Q: What chemical problem does this site on the head-tail adaptor protein pose?

A: Its strands and loops expose a tryptophan and a leucine among threonines, acidic residues and an arginine. A binder has to cover greasy surface while accommodating the polar groups beside it. All structures and binding outcomes here come from computation, not measurement.

Q: The target sequence is: MNAGLMDELVTVQQFTTTTDSNTGEKLQSWTTYSTPWARIQESESGSESVDSDRREAKQTVTFSLRYDSGITTKMRILWESKYYNIINIADLERRMYLRLQTELVQ

The starting minibinder, which receives the mutations, is: SEEEEEEEEEEYYDKLKEELAEALHKAKTSKELKKLYKKVSKYIKIVGNKNPRFLRQLQKLLKHVKEKLKKVEKEEKAKQ

Modelled complex:
């Protein structure tokens, strides 16, 4: 895997607590963690010969990024105005890259 | 050799796009984002048709810079 194959820019978001400057209340919101280049691979969602439930014909997408130890499954990906929950994280090539298996949030 | 020169050029562009994406992430003010916009626009002009893949990546980056600039400008105006 090399950086030349990472040709899509995505936003990694984390769930954080902020303070409302008017009330002093703590608010929880999604904030930007990073905006890395990613290689995007759609999984074999076209395997329609299997016993898939049409209601659960989910789109799954794999995002490959440069290694970043701060990325967790509690974060999400924003790409092309869609959100993807991170289901699984695998490191590749001894912490050179991360492979994020994600599921589209409907 | 020509093969070595092409490989070095690709490595240069790969490093550059990573640096530009990091600059976008770290930019917090409209002034910083306007500088980044100009910088990315300059590279788009330099690259032109020489490397279509890299040109497309720079164009995607420029779109994101524009979107963040609009957001930051709105936030800055709301704080005045």
């Amino acid at each position: 895997m090399n950086a030349g194959l990472m040709d899509e820019l995505v936003t990694v978001q984390q769930f954080t607590t902020t303070t409302d400057s008017n009330t002093g209340e703590k608010l929880q919101s999604w904030t930007t963690y990073s905006t890395p280049w990613a290689r995007i691979q759609e999984s074999e969602s076209g395997s329609e010969s299997v016993d898939s439930d049409r209601r659960e014909a989910k789109q799954t997408v794999t995002f490959s990024l440069r290694y970043d130890s701060g990325i967790t499954t509690k974060m999400r990906i924003l790409w092309e105005s869609k959100y993807y929950n991170i289901i699984n994280i695998a490191d590749l090539e001894r912490r050179m890259y991360l492979r994020l298996q994600t599921e589209l949030v409907q | 050799s020509e093969e070595e020169e092409e490989e070095e050029e690709e490595e240069y562009y790969d490093k550059l796009k990573e640096e530009l994406a990091e600059a976008l992430h770290k930019a917090k003010t409209s002034k910083e984002l306007k500088k980044l916009y100009k910088k990315v626009s300059k590279y788009i002009k330099i690259v032109g048709n020489k490397n279509p893949r890299f040109l497309r990546q720079l164009q995607k980056l420029l779109k994101h810079v524009k979107e963040k600039l609009k957001k930051v400008e709105k936030e800055e105006k709301a704080k005045q």

How do they meet?

A: Through the binder's first and third helices. Its Lys17, Ala21, Gln57 and Leu61 surround the target's Trp37, while its Glu18, Arg53 and Lys60 form salt bridges to the target's Arg66, Asp7 and Glu8, respectively. This design is the current lead until a variant beats it.

Q: True or false: with serine in place of Glu18, leucine in place of Lys60 and aspartate in place of Leu61, it binds less tightly.

A: True, far less tightly by prediction, with no reliable pose. Two salt bridges lose their binder partners, and a charge replaces the leucine against the target's Trp37. Any of these could be responsible.

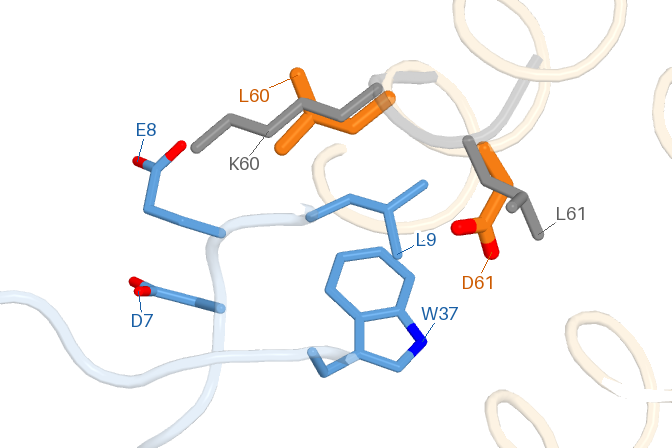
Leucine at 60 and aspartate at 61, overlaid on the earlier pose, with old side chains gray, new ones orange and the target's Asp7, Glu8, Leu9 and Trp37 blue. In every panel, a dashed line is a polar contact in that particular model; the text counts only contacts that most of the models share.

Q: How do glutamine in place of Arg53, arginine in place of Lys60 and asparagine in place of His64 change affinity?

A: They lower predicted affinity. Arg60 keeps the salt bridge to the target's Glu8, and Asn64 still touches the target's Leu9. Neutral Gln53 loses the bridge to the target's Asp7, a plausible cause.

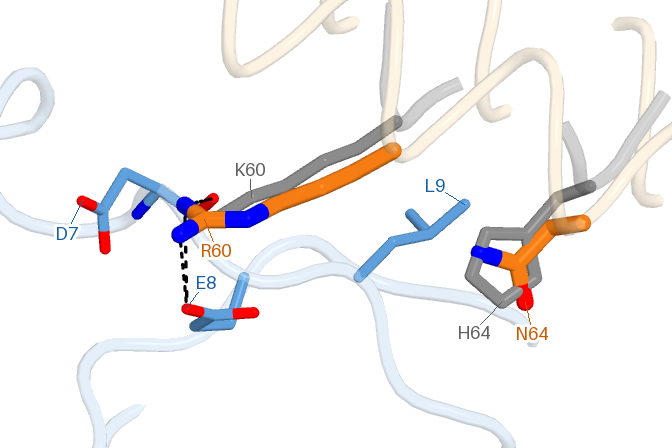
Arginine at 60 and asparagine at 64 near the target's Asp7, Glu8 and Leu9.

Q: Do threonine in place of Leu16, valine in place of His64 and phenylalanine in place of Lys68 make the binder less effective?

A: No, it is predicted to bind better and becomes the current lead. Val64 takes over the contact with the target's Leu9, which the binder's Leu61 now reaches too. Phe68 rests on the target's Thr11 and Thr35, where lysine had no lasting contact, and the binder's Leu24 also meets Thr35. Position 16 stays out of contact. Broader nonpolar packing probably helps, though no mutation is isolated.

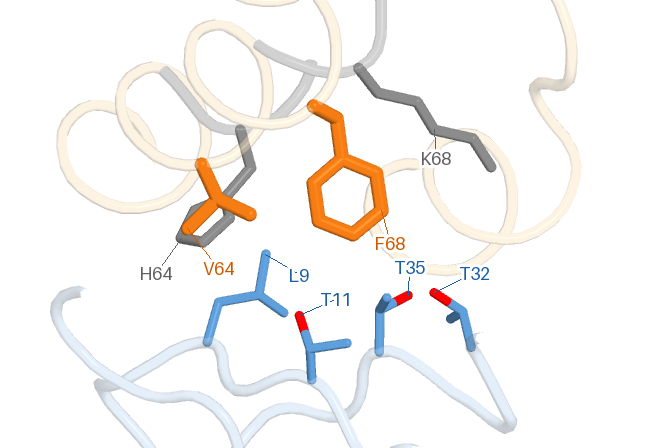
Phenylalanine at 68 and valine at 64 with the target's Leu9, Thr11, Thr32 and Thr35.

Q: A colleague expects poorer binding with tyrosine in place of Lys17, leucine in place of Arg53 and glutamate in place of Arg56. Do you agree?

A: Yes, predicted binding is far poorer, and the placement is uncertain. In the current lead both arginines pair with the target's Asp7, which glutamate could repel. Lys17 hydrogen-bonds to the target's Met6 backbone and lies against its Trp37, an arrangement tyrosine may not reproduce.

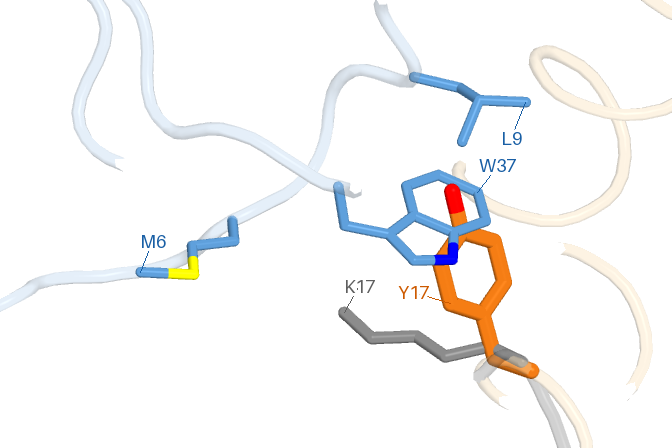
Tyrosine at 17, overlaid on the earlier pose, near the target's Met6, Leu9 and Trp37.

Q: Would a variant with isoleucine in place of Ala21, arginine in place of Leu61 and tyrosine in place of Phe68 bind less well?

A: Yes, far less well in the model, which finds no convincing pose. Ala21 touches the target's Trp37 and makes a backbone hydrogen bond with its Thr35, so room may be scarce. Arginine brings charge to a nonpolar contact, and tyrosine adds a hydroxyl to the ring that lay on the target's threonines.

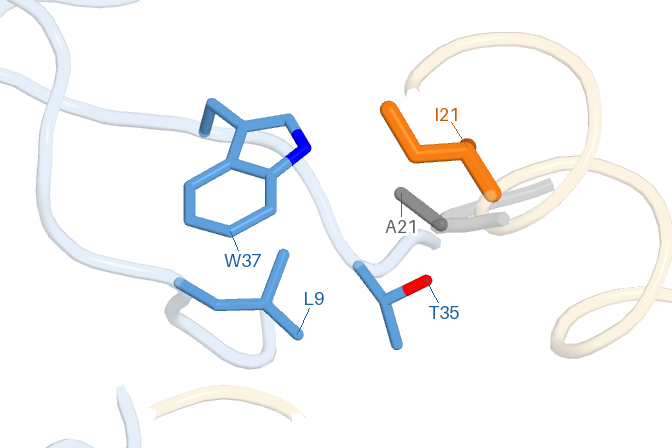
Isoleucine at 21, overlaid on the earlier pose, beside the target's Leu9, Thr35 and Trp37.

Q: True or false: phenylalanine in place of Leu24, lysine in place of Arg53 and serine in place of Leu61 weaken binding.

A: True, the predicted loss is large, and no dependable pose emerges. Lysine preserves the charge that paired with the target's Asp7, but phenylalanine adds bulk at its Thr35. Small, polar serine probably cannot cover the target's Leu9 and Trp37 as leucine does.

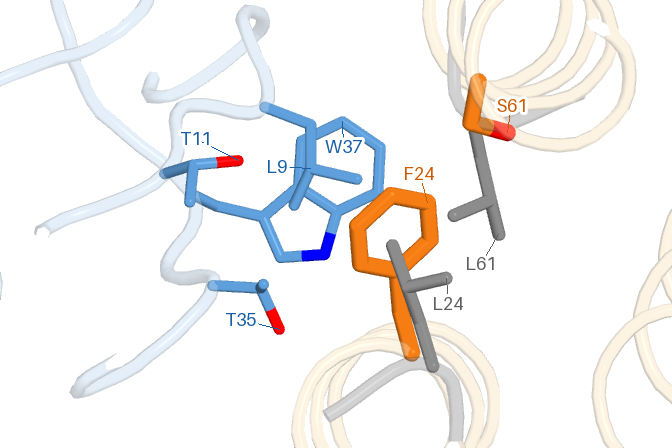
Phenylalanine at 24 and serine at 61, overlaid on the earlier pose, with the target's Leu9, Thr11, Thr35 and Trp37.

Q: What do valine in place of Lys17 and threonine in place of Arg53 do to affinity?

A: Computed affinity falls sharply, leaving the pose unresolved. Two long, positive side chains that served the target's Met6, Asp7 and Trp37 become short, neutral ones. Both also branch near the backbone, which helices tend to disfavor.

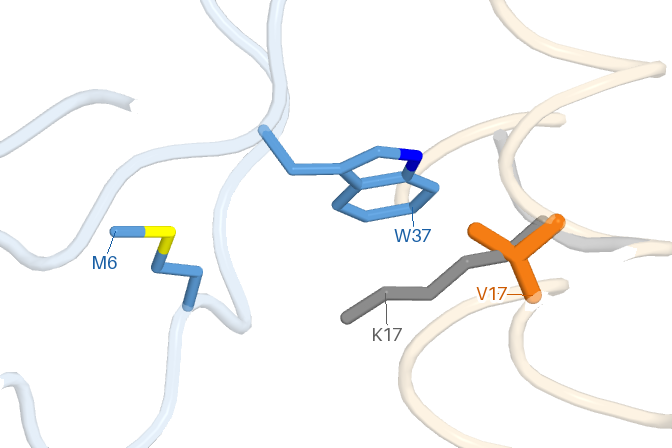
Valine at 17, overlaid on the earlier pose, near the target's Met6 and Trp37.

Q: Is the binder less effective with lysine in place of Ala21, alanine in place of Arg53 and arginine in place of Glu67?

A: Yes, much less by prediction, with no trustworthy pose. Lysine may crowd the target's Trp37, and alanine cannot pair with its Asp7. Glu67 only grazes the target's Ser81, making that mutation a less obvious suspect.

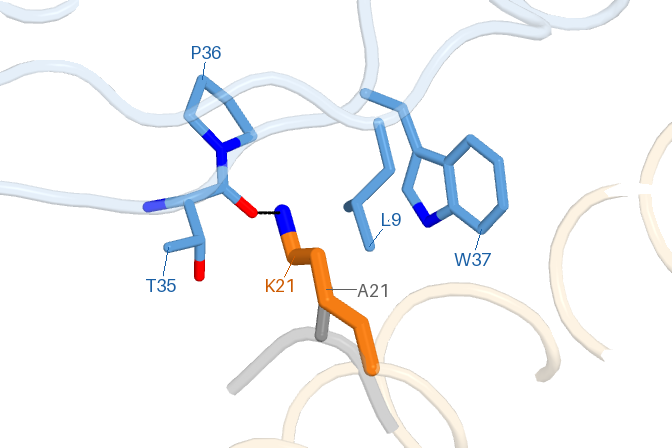
Lysine at 21 with the target's Leu9, Thr35, Pro36 and Trp37.

Q: My colleague thinks methionine in place of Ile44 and asparagine in place of Gln57 give poorer binding. Is that so?

A: No, predicted binding is stronger, and this variant becomes the current lead. Like the longer glutamine, Asn57 hydrogen-bonds to the target's Asp7 and touches its Trp37. Position 44, in the second helix, has no persistent contact before or after. The binder's Lys17 gains a salt bridge to Asp7, which may explain the improvement.

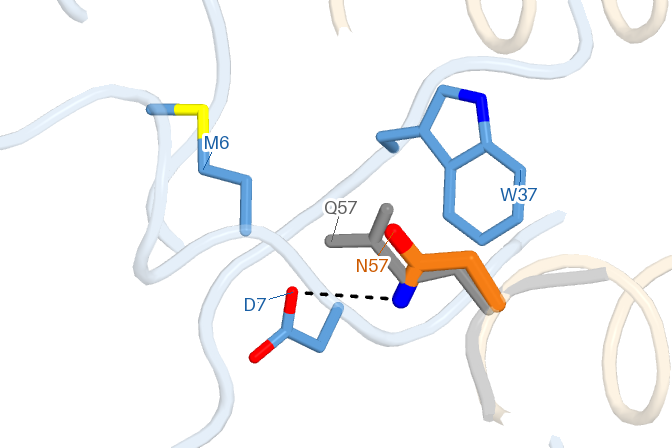
Asparagine at 57 with the target's Met6, Asp7 and Trp37.

Q: Would phenylalanine in place of Leu24, serine in place of Asn57 and isoleucine in place of Val64 make it bind less well?

A: Yes, far less well in the model. Ser57 still touches the target's Trp37 but loses the hydrogen bond to its Asp7. Phe24 reaches the target's Leu9 as well as its Thr35, and Ile64 stays on Leu9, but the binder's Phe68 leaves Thr35. The larger side chains may disturb the fit.

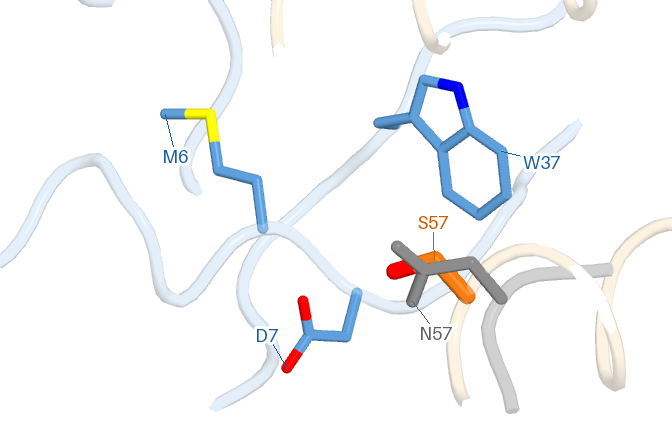
Serine at 57 with the target's Met6, Asp7 and Trp37.

Q: True or false: aspartate in place of Glu18, serine in place of Ala21 and lysine in place of Leu24 loosen binding.

A: True, greatly so by prediction, and the binder has no clear placement. Aspartate may be too short to reach the target's Arg66, while serine and lysine add polarity where nonpolar side chains met its Trp37 and Thr35.

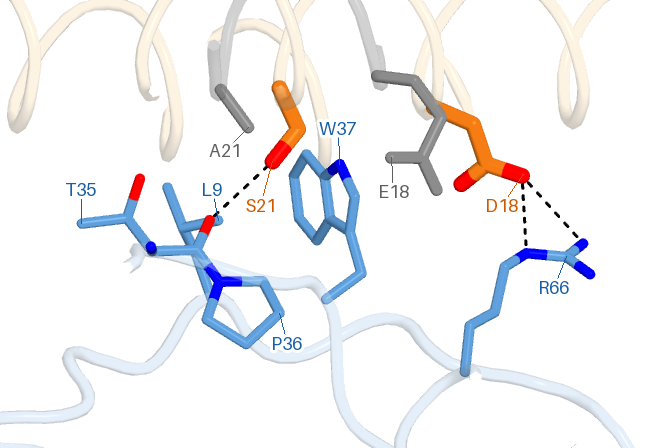
Serine at 21 and aspartate at 18 with the target's Leu9, Thr35, Pro36, Trp37 and Arg66.

Q: How does affinity respond to glycine in place of His25, isoleucine in place of Asn57 and lysine in place of Phe68?

A: It is predicted to drop. Position 25 trades a hydrogen bond to the target's Tyr33 backbone for one from its own backbone to the target's Thr35. Ile57 touches the target's Asp7 and Trp37, but its side chain cannot hydrogen-bond. Lys68 merely brushes the target's Thr32, giving up the ring's contact with Thr35, and the binder's Leu24 and Leu61 also lose packing.

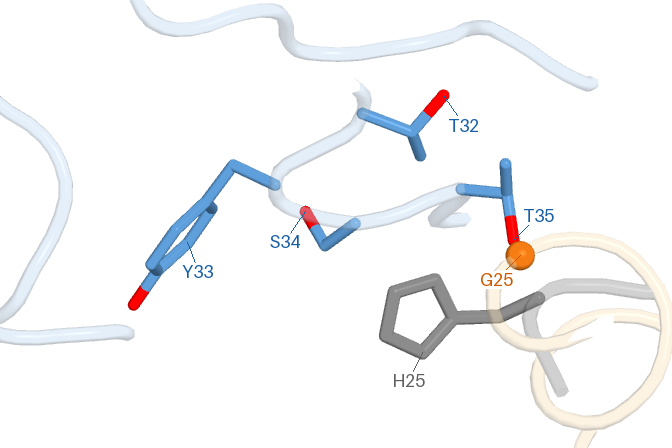
Glycine at 25 beside the target's Thr32, Tyr33, Ser34 and Thr35.

Q: Do arginine in place of Glu18, glutamate in place of Arg53 and aspartate in place of Val64 render the binder less effective?

A: Yes, far less in the computation, with no credible pose. In the earlier arrangement, the two reversals would set like charges against the target's Arg66 and Asp7, and aspartate would face its greasy Leu9.

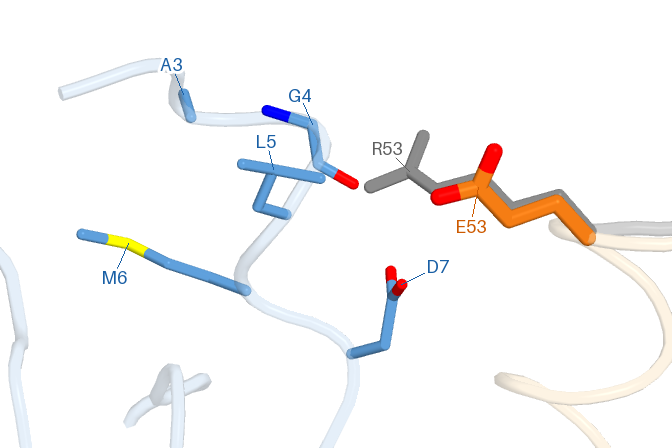
Glutamate at 53, overlaid on the earlier pose, near the target's Ala3 through Asp7.

Q: Is my colleague justified in expecting poorer binding from leucine in place of Glu9, arginine in place of Glu11 and glycine in place of His25?

A: No, binding is predicted to strengthen, making this the current lead. Gly25 again exchanges the hydrogen bond to the target's Tyr33 for a backbone one to its Thr35. Binder positions 9 and 11 make no sustained contact, though losing two negative charges could matter indirectly. Glycine's share is unknown, but the previous glycine variant probably suffered from its other mutations.

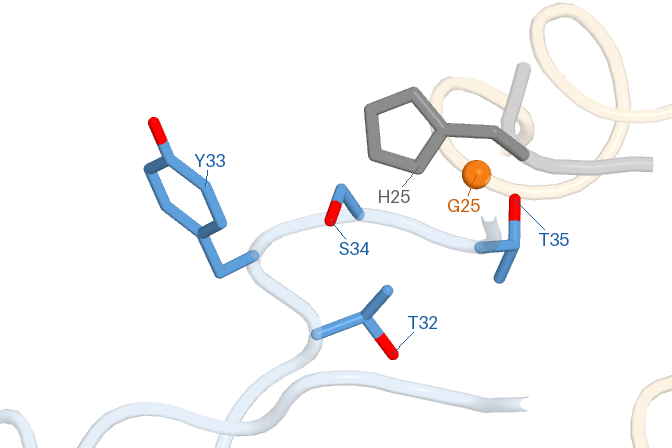
Glycine at 25 with the target's Thr32, Tyr33, Ser34 and Thr35.

Q: Would it bind less well with alanine in place of Val47, threonine in place of Val65 and alanine in place of Glu67?

A: No, about as well by prediction, so the current lead stays. Positions 47 and 65 have no regular target contact either way, and alanine gives up only a faint touch on the target's Ser81. The binder's Lys60 gains a hydrogen bond to the target's Asp7 backbone, and its Phe68 reaches the target's Thr11, without evident benefit.

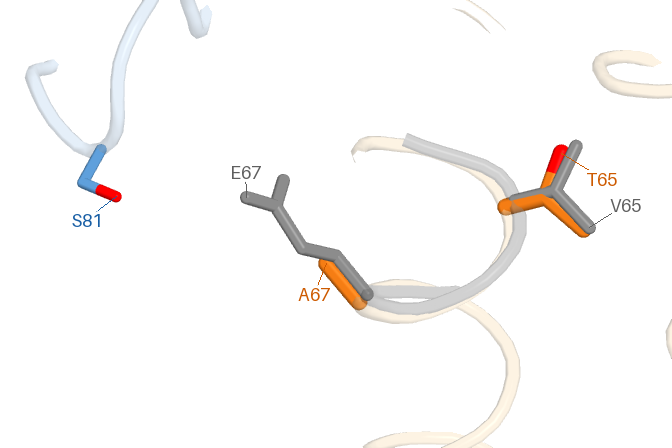
Alanine at 67 and threonine at 65, shown with the target's Ser81.

Q: True or false: methionine in place of Lys17, serine in place of Gly25 and valine in place of Arg53 reduce binding.

A: True, predicted binding is weaker. Met17 keeps the contacts with the target's Trp37 but loses those to its Met6 and Asp7, and Val53 no longer engages the target. Ser25 keeps the backbone bond and adds packing against the target's Ser34 and Thr35. The binder's Lys60 picks up Asp7, apparently without making up for the lost salt bridges.

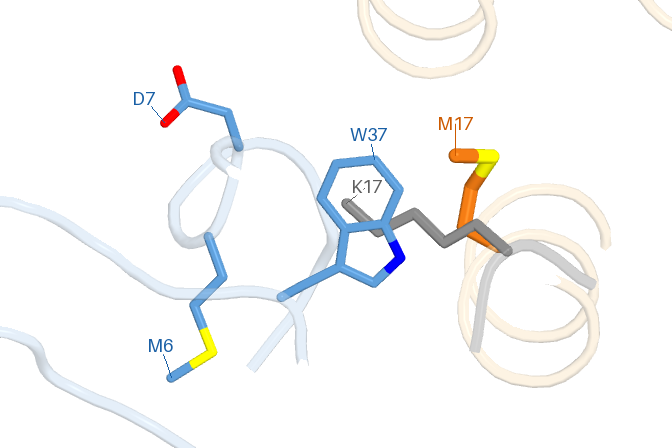
Methionine at 17 with the target's Met6, Asp7 and Trp37.

Q: Which design comes out best?

A: The one carrying Leu9, Arg11, Thr16, Gly25, Met44, Asn57, Val64 and Phe68. It is predicted to bind far better than the starting design, with a confidently modelled interface.

Its sequence is: SEEEEEEELERYYDKTKEELAEALGKAKTSKELKKLYKKVSKYMKIVGNKNPRFLRNLQKLLKVVKEFLKKVEKEEKAKQ

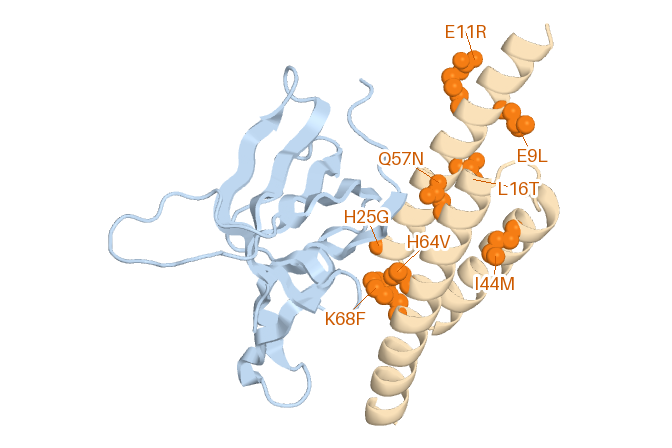
The whole final complex, with the target pale blue, the binder pale orange and side chains that differ from the start as orange spheres.

Q: What does this target want from a binder?

A: The predictions favor nonpolar cover for the target's Trp37, Leu9 and Thr35, supplied by a small alanine at binder position 21, leucines at 24 and 61, valine at 64 and phenylalanine at 68. Asparagine at 57 suits the spot beside Trp37, and glycine at 25 is compatible with a backbone bond to Thr35.

Around that patch they favor complementary charges: the binder's Lys17 and Arg53 for the target's Asp7, Lys60 for its Glu8, and Glu18 for its Arg66.

They disfavor removing or reversing those charges, putting polar or charged side chains at 61, and enlarging 21 or 24. Since every variant combines mutations, these preferences are inferences from patterns across the variants.